Changing an antibody Fv at its interface with Wsv483

The starting design is an antibody Fv that sits against a mostly helical surface of the putative protein Wsv483 (the sequence here may be just one domain of it). All structures and binding outcomes below are computed predictions, and none has been measured.

Target: MAITYDEVWISTMREINICKDYIRNYEKKILSLEKELGIKASQLNEDMLKDKKIRKLYETKLALEREQERLKGLEELLK

Starting design: VH: QVQLLESGGGLVQPGRSLRLSCAASGFILSSNDMHWVRQPPGKGLEWVSGSLGNGRFTVYADSVKGRFTISRDSAKNSLHLQMNSLRVEDTALYYCAKVHSASSGSVAIDFYFAIWGQGTMVTVSS VL: AIRMTQSPSSLSASVGDRVTITCRASQSIYSFLNWYQQKPGKAPNLLIYADDLLLSGVPSRFSGSGSGTDFTLTISSLQPEDFATYYCQQSFDPPATFGGGTKVEIK

Folding the sequences together gives this model.
């Protein structure tokens, strides 16, 4: 089956949009957890990860960073 | 102040051609994703075509693909739509639209139409 | 193409009423749903993008909600300048498609 340039472009753009949606949801979850905990994800250190809720904030921050890297890679494909 | 002004509409017979222009002021057109959206009289909105990624990608609605060509003129800071093989169903008010520039999450392609011109009317009739 | 079904096609309301307009996509568009306002003889105005993000300068009485396939525009207390036609539009997958519109009229 032949795949046209338009089809490849559309498929990549769709992946970008899905990735952006994940990023948006992680950002919302981070803001919610920061409000509940009274801390910023940027202020986390290793000693704070003993708390289960703070660990969830940290894990969500890591998920966000992974999606941001995936987005960057997808955008490079359109360059 | 950001402004878009469409021109080039008119009354034409089916099968003929028209070229629409959209003059941009208050921003550099070549640095923005730009689109054509149309509205048939008394009906809703229909996206027609987009010039994306600083002009590196063009996309078209299926109903116009192969007949319409979107292009830019950087020297005139203008967007154009060459419409060939016009049909009665192409009758509509044609808008030029600029996307909303989100400040975060770097995007190459946007379909959020924040700035619109006043439109130029195209009537295709025998 | 993703079909956008908007309802109702028209409604009558009084100043101060809470108004809701719904939009359904034929497949998931995640949160990539935008809302526009259009008054007669004027171009559409973007109100809300990405489901629930208000464009700067849009009154806070406008709000968006939903995700996936079902979305709602809410006007919490209708004002005289809000009588217009409203369109939803998906920005997830080309071609960018609009709903059929909802005309909000004075009762």
């Amino acid at each position: 089956m032949a795949i046209t340039y338009d089809e490849v472009w559309i498929s990549t753009m769709r992946e970008i949009n899905i990735c952006k949606d994940y990023i948006r949801n992680y950002e919302k979850k981070i803001l919610s957890l920061e409000k509940e905990l009274g801390i910023k994800a940027s202020q986390l250190n290793e000693d704070m990860l003993k708390d289960k809720k703070i660990r969830k904030l940290y894990e969500t921050k890591l998920a966000l960073e992974r999606e941001q890297e995936r987005l960057k890679g997808l955008e490079e494909l359109l360059k | 102040q950001v402004q878009l002004l469409e021109s080039g509409g008119g009354l034409v017979q089916p099968g003929r051609s028209l070229r629409l222009s959209c003059a941009a002021s208050g921003f550099i057109l070549s640095s923005n994703d730009m689109h054509w959206v149309r509205q048939p009289p008394g009906k809703g909105l229909e996206w027609v075509s987009g010039s994306l990624g600083n002009g590196r990608f063009t996309v078209y609605a299926d109903s116009v693909k192969g007949r319409f060509t979107i292009s830019r003129d950087s020297a005139k800071n203008s967007l154009h739509l060459q419409m060939n093989s016009l049909r009665v169903e192409d009758t509509a008010l044609y808008y030029c639209a600029k996307v909303h520039s989100a400040s975060s999450g770097s995007v190459a392609i946007d379909f959020y139409f924040a700035i619109w011109g006043q439109g130029t009317m195209v009537t295709v009739s025998s | 193409a993703i079909r956008m079904t908007q309802s109702p096609s028209s409604l009558s309301a009084s100043v101060g009423d809470r108004v809701t307009i719904t939009c359904r996509a034929s497949q998931s568009i995640y949160s990539f749903l935008n809302w526009y306002q259009q008054k007669p003889g004027k171009a559409p105005n973007l109100l809300i993008y990405a489901d629930d993000l208000l464009l700067s300068g849009v009154p806070s009485r406008f709000s968006g909600s939903g995700s996936g396939t079902d979305f709602t525009l809410t006007i919490s207390s209708l004002q005289p300048e809000d009588f217009a036609t409203y369109y939803c539009q998906q920005s997830f997958d080309p071609p960018a498609t609009f709903g059929g519109g909802t005309k909000v009229e004075i009762k």

Numbering runs sequentially along each chain, not by an antibody scheme. Binder residues are marked VH or VL.

VL Tyr30, Phe32 and Phe92 cover a patch formed by target Arg14, Asn17, Ile18 and Asp21, and VL Pro94 rests on target Ile10. VL Asp93 forms a salt bridge with target Arg14, VL Asp52 pairs with target Arg24 and Lys28, and VL Ser31 hydrogen-bonds to target Asp21 and Arg24. VH Phe57 and Ile109 meet target Trp9, while VH Arg56 reaches the backbone of target Leu78.

1. The first candidate combines VH V107Q and D110E, at CDR-H3 positions with no consistent target contact. It is predicted to engage the target about as tightly as the starting design, which remains the working design. VH Gln107 now leans on target Glu75, but VL Ser31 loses its hydrogen bond to target Arg24, so gain and loss may cancel.

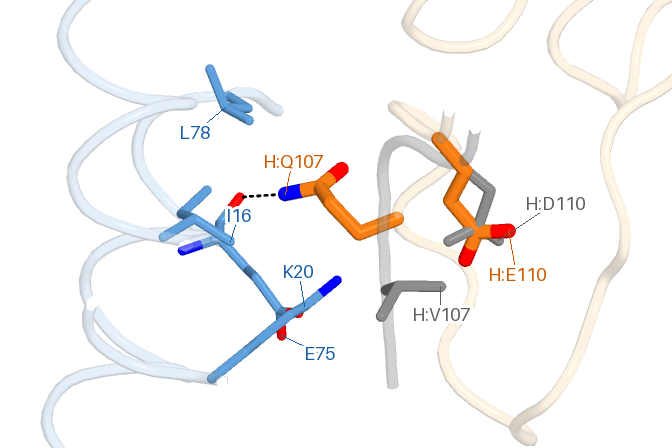
VH V107Q and D110E with target Ile16, Lys20, Glu75 and Leu78, showing old side chains in gray, new ones in orange and target residues in blue. Dashes in these pictures mark polar contacts in a single prediction; the text counts only contacts that most of the models share.

2. VH S106K changes a serine that grazes target Lys20 and Glu75, and VL F92T replaces the ring lying on target Arg14, Asn17 and Ile18. With this pair, predicted binding gets worse. The candidate cannot be placed reliably on the target. Threonine is probably too small to cover that patch, though the lysine may contribute.

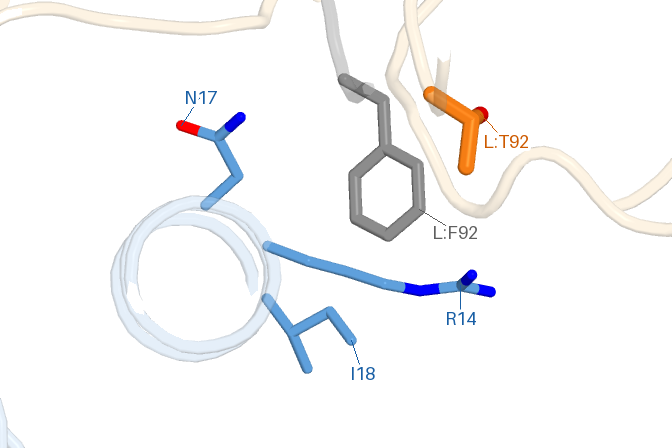
VL F92T with target Arg14, Asn17 and Ile18.

3. VH S106D changes the same serine, and VL Y30Q replaces the tyrosine against target Ile18 and Asp21. Computed affinity stands below that of the working design. There is no dependable pose to inspect, but a flexible, polar glutamine plausibly covers target Ile18 less well than a ring does.

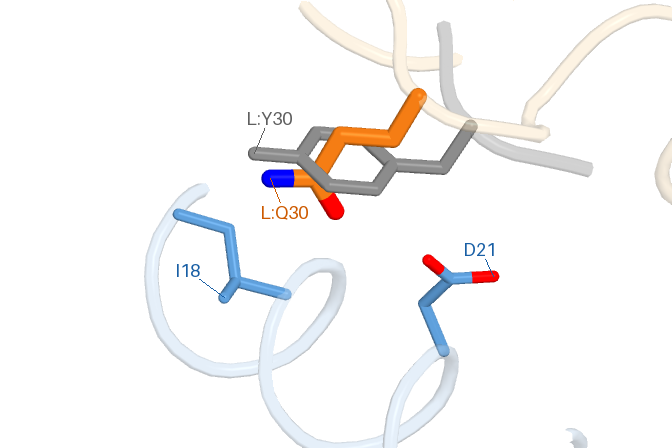
VL Y30Q beside target Ile18 and Asp21.

4. VH F111W enlarges a residue with no regular target contact, and VL D51N neutralizes one that brushes target Arg24. Against the working design, the prediction is roughly equivalent. Neither new residue holds a contact, and VL Asp52 loses its salt bridge to target Arg24, which suggests that this particular link is dispensable here.

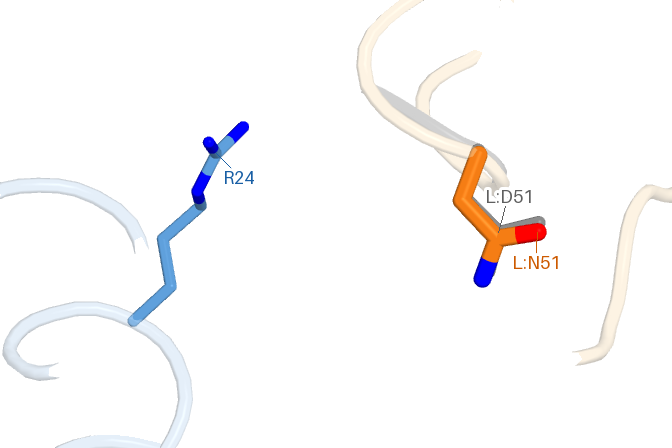
VL D51N with target Arg24.

5. VH I109E puts a charge where isoleucine meets target Trp9 and Met13, and VL F92Y adds a hydroxyl to the ring on target Arg14, Asn17 and Ile18. The binder bearing both is expected to engage less tightly than the working design. No reliable pose emerges. Burying a carboxylate against nonpolar residues is usually costly, but the tyrosine could share the blame.

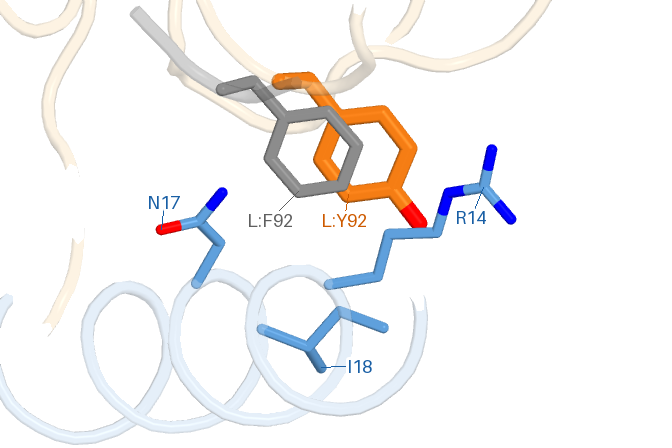
VL F92Y with target Arg14, Asn17 and Ile18.

6. VH L52T changes a leucine just within reach of target Trp9, and VL Y30V takes the ring off target Ile18 and Asp21. Here, modelled binding gets worse, and the placement is uncertain. Candidates with polar glutamine and nonpolar valine at VL 30 both fall behind, hinting that the ring's size matters, although each carries a second change.

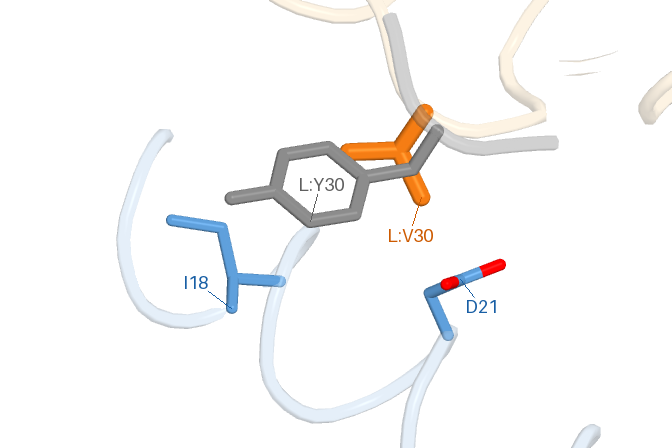
VL Y30V beside target Ile18 and Asp21.

7. VL S91R and F92S alter neighbors in CDR-L3: the serine skims target Asn17, and the phenylalanine covers target Arg14, Asn17 and Ile18. Predicted affinity falls below that of the working design. Without a trustworthy pose the cause is a guess, with lost aromatic packing and crowding by arginine both plausible.

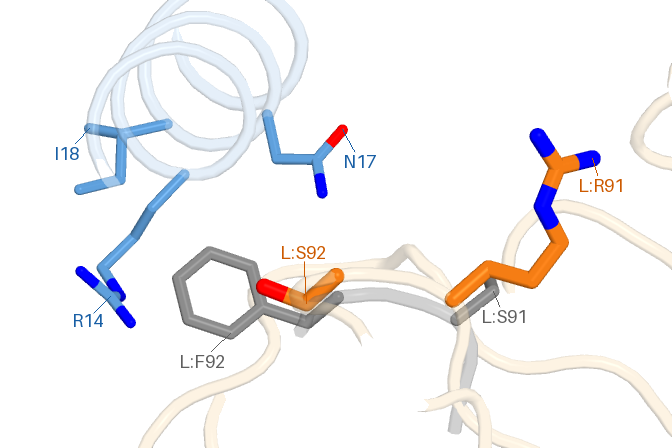
VL S91R and F92S laid onto the earlier design's pose, with target Arg14, Asn17 and Ile18.

8. VH F57L replaces the ring on target Tyr5 and Trp9, and VL D93E lengthens the acid paired with target Arg14. This candidate versus the working design: stronger, by prediction, so both changes carry forward. VH Leu57 touches target Asp6 and Trp9, and VL Glu93 keeps the salt bridge. Leucine may fit the helix better, or glutamate may reach the arginine more comfortably; the two effects cannot be separated.

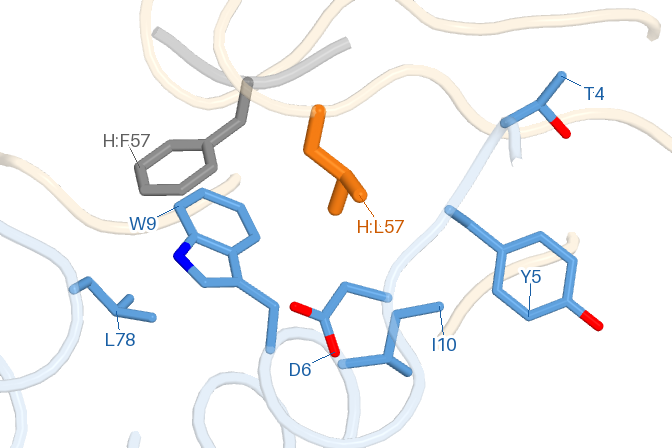
VH F57L with target Tyr5, Asp6, Trp9 and Ile10.

9. VH A108P changes an alanine in glancing contact with target Lys20, and VL F32Y modifies a ring on target Asn17. The candidate is modelled to bind about as tightly as the working design, which stays unchanged. VL Tyr32 keeps the packing and adds a hydrogen bond to the backbone of target Asn17, while VH Pro108 makes no lasting contact. The new bond may only repay the cost of taking the hydroxyl out of water.

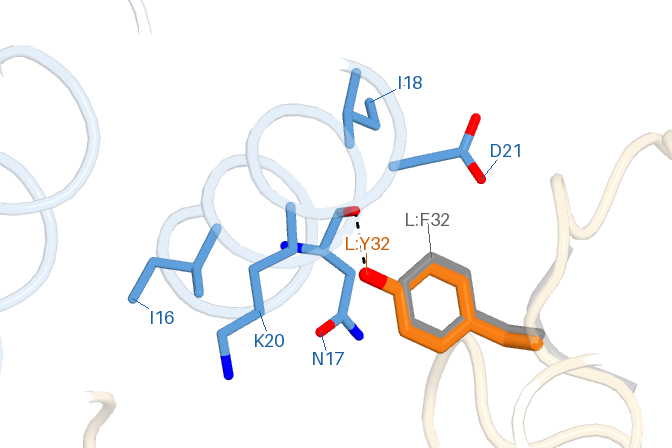
VL F32Y with target Asn17, Ile18, Lys20 and Asp21.

10. VH T58F alters a residue with no stable contact, and VH I109Y enlarges one that currently rests on target Met13. Predicted binding stays about where it was, and neither change is kept. VH Phe58 still finds no partner, whereas VH Tyr109 spreads over target Trp9, Met13 and Leu78. There seems to be room for a ring, but the wider contact brings no evident gain.

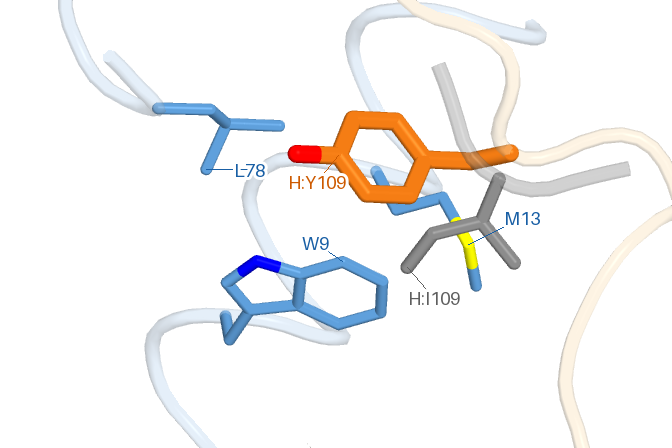
VH I109Y with target Trp9, Met13 and Leu78.

11. VH L52W and G105L add bulk at two positions that have no steady hold on the target in the working design. Computed affinity rises above that of the working design, and both are adopted. VH Trp52 lies against target Trp9 and Met13, while VH Leu105 only brushes target Leu71 and Glu75. The broad indole covering a nonpolar patch is the likelier explanation, though it is not tested alone.

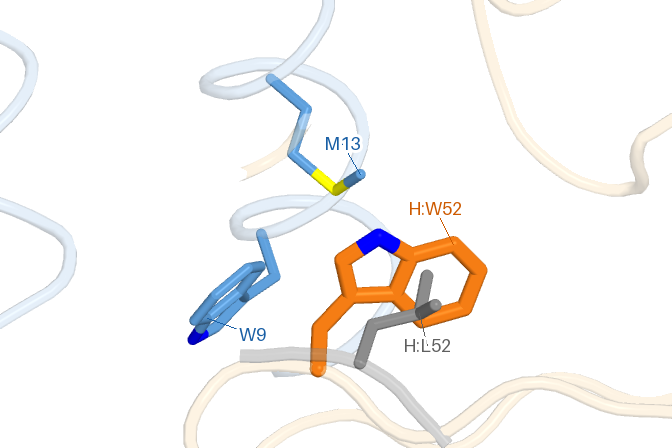
VH L52W with target Trp9 and Met13.

12. VH V59R changes a valine that grazes target Ile10, and VH L105H replaces the leucine near target Leu71 and Glu75. Compared with the working design, predicted binding is weaker. VH Arg59 gains a salt bridge to target Asp6 and touches target Trp9, while VH His105 holds no contact. However, VH Trp52 comes off target Met13 and VH Leu57 off target Asp6, so the new charge pair may come at the expense of existing packing.

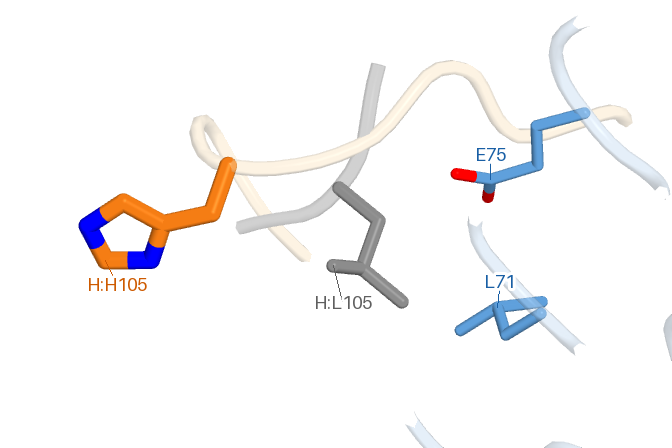
VH L105H with target Leu71 and Glu75.

13. VL F32Y and F92Y add hydroxyls to the two rings on target Asn17, the second of which also covers target Arg14 and Ile18. This binder is predicted to engage less tightly than the working design. Both rings keep their contacts, and VL Tyr32 again bonds to the target backbone. Yet VL Pro94 leaves target Ile10, and VL Asp51 loses a salt bridge it has by now formed with target Arg24. Since VL F32Y is tolerated in candidate 9, suspicion leans toward VL F92Y, although the backgrounds differ.

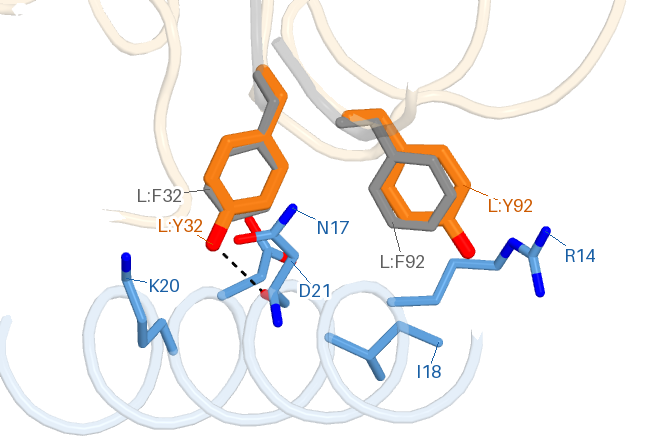
VL F32Y and F92Y with target Arg14, Asn17, Ile18, Lys20 and Asp21.

14. VH G53F adds a ring where glycine just meets target Trp9, and VL P94L replaces the proline on target Ile10 and Met13. With these two, modelled binding gets far worse. VH Phe53 reaches target Trp9 and Leu78, but VL Leu94 merely skims target Trp9. Despite added contacts from VL Phe32 and Ser91, VH Trp52 loses target Met13, VH Arg56 its bond to target Leu78, and VL Asp51 its salt bridge. Glycine and proline both shape loops, so replacing them may unseat their neighbors.

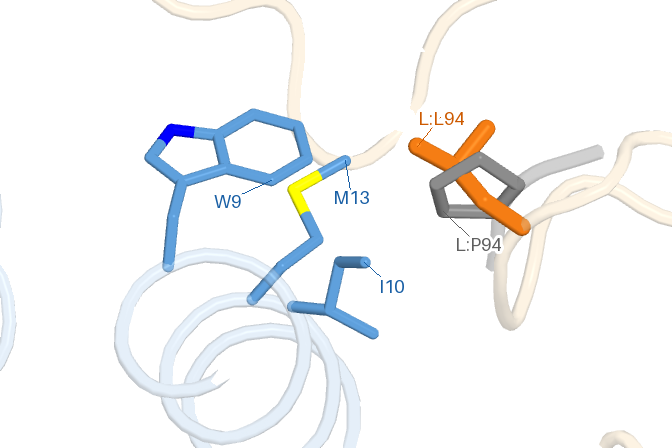
VL P94L with target Trp9, Ile10 and Met13.

15. VH V59I extends the valine at the edge of target Ile10, and VL D52W replaces the acid paired with target Arg24 and Lys28. Expected affinity stands below that of the working design. VH Ile59 now sits on target Ile10 and VL Trp52 on target Arg24, but the salt bridges from VL 51 and 52 are gone. The added packing apparently does not replace the charge pairing at this basic patch.

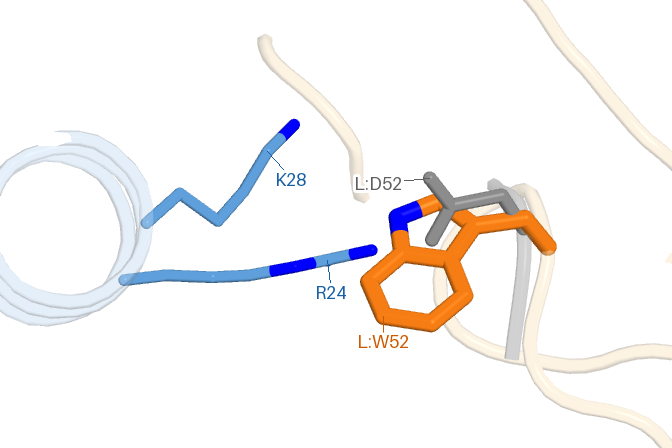
VL D52W with target Arg24 and Lys28.

16. VH R56S shortens the residue bonded to the backbone of target Leu78 and Lys79, and VL E93R reverses the charge facing target Arg14. The prediction versus the working design: far weaker. No credible pose is found. Two arginines facing each other should repel, and serine is probably too short to reach the end of the target chain, so either change could be responsible.

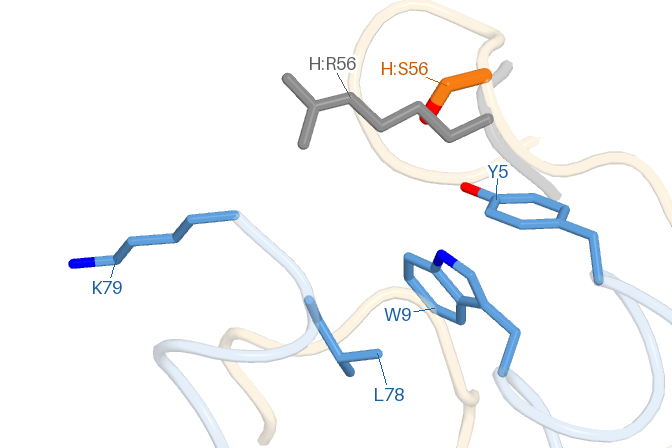
VH R56S laid onto the earlier design's pose, with target Tyr5, Trp9, Leu78 and Lys79.

17. VH S106G removes a side chain that lightly touches target Glu75, and VH A108K lengthens one with no persistent contact. The binder bearing them is predicted to engage more tightly than the working design, and both are kept. VH Gly106 holds no contact, but VH Lys108 makes a backbone hydrogen bond to target Lys20. Nearby, VH Ser104 bonds to target Arg24 and VH Leu105 settles on target Arg24 and Glu27, while VL Ala50 and Asp51 give up their bonds to that arginine. The gain probably reflects a repositioned CDR-H3, perhaps helped by glycine's flexibility.

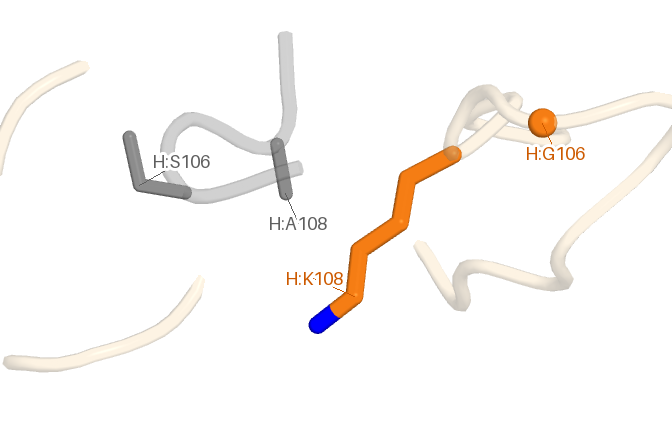
VH S106G and A108K, with the old binder laid onto the new pose.

18. VH L57Y replaces the leucine on target Asp6, Trp9 and Ile10, and VH I109L reshapes a residue that now lies on target Lys20 and Arg24. Computed binding stays about the same, so neither is adopted. VH Tyr57 keeps only target Trp9, VH Leu109 keeps only target Arg24, and VH Arg56 slips off target Trp9. These thinner contacts do not explain the level result.

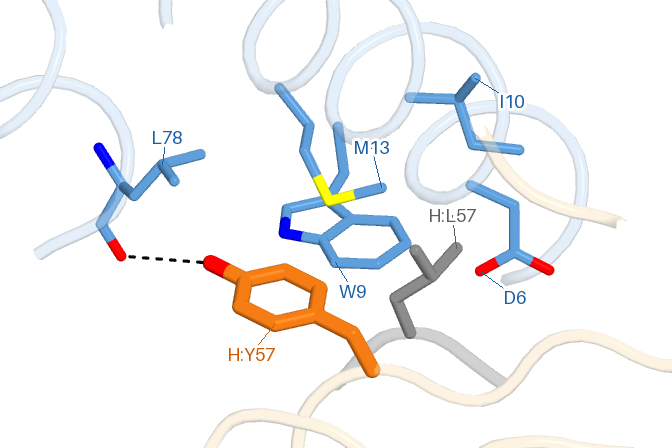
VH L57Y with target Asp6, Trp9, Ile10, Met13 and Leu78.

The best design overall is candidate 17, carrying VH L52W, F57L, G105L, S106G and A108K along with VL D93E. It is predicted to bind far better than the start, and its interface is modelled with confidence.

Final design: VH: QVQLLESGGGLVQPGRSLRLSCAASGFILSSNDMHWVRQPPGKGLEWVSGSWGNGRLTVYADSVKGRFTISRDSAKNSLHLQMNSLRVEDTALYYCAKVHSASSLGVKIDFYFAIWGQGTMVTVSS VL: AIRMTQSPSSLSASVGDRVTITCRASQSIYSFLNWYQQKPGKAPNLLIYADDLLLSGVPSRFSGSGSGTDFTLTISSLQPEDFATYYCQQSFEPPATFGGGTKVEIK

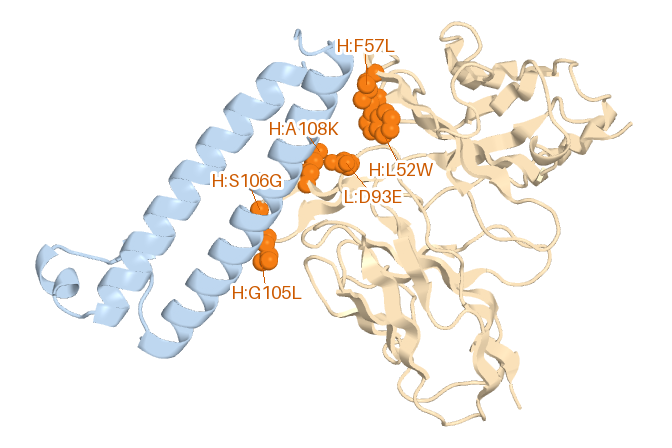
The whole final complex, with the target in pale blue, the binder in pale orange and side chains that differ from the start as orange spheres.

So what does this target want? The predictions favor aromatic cover over target Arg14, Asn17, Ile18 and Asp21, supplied by VL Tyr30, Phe32 and Phe92. Around target Trp9, Ile10 and Met13, they favor the nonpolar shapes of VH Trp52, VH Leu57 and VL Pro94. The preferred polar anchors are an acid at VL 93 for target Arg14 and a long hydrogen-bond donor, VH Arg56, for the target's C-terminal backbone. They also favor a CDR-H3 with VH Gly106 and Lys108, in which VH Leu105, Val107 and Ile109 lie along the target stretch from Lys20 to Lys28 and VH Ser104 bonds to target Arg24.

Since all changes come in pairs, the cautions are inferences. The predictions argue against shrinking VL Tyr30, replacing VL Phe92 even with tyrosine, placing a positive charge at VL 93 or an acid at VH 109, trading VL Asp52 for a bulky ring, and enlarging VH Gly53 together with VL Pro94. They give little reward for an extra hydrogen bond or salt bridge in itself, especially when the surrounding packing is lost.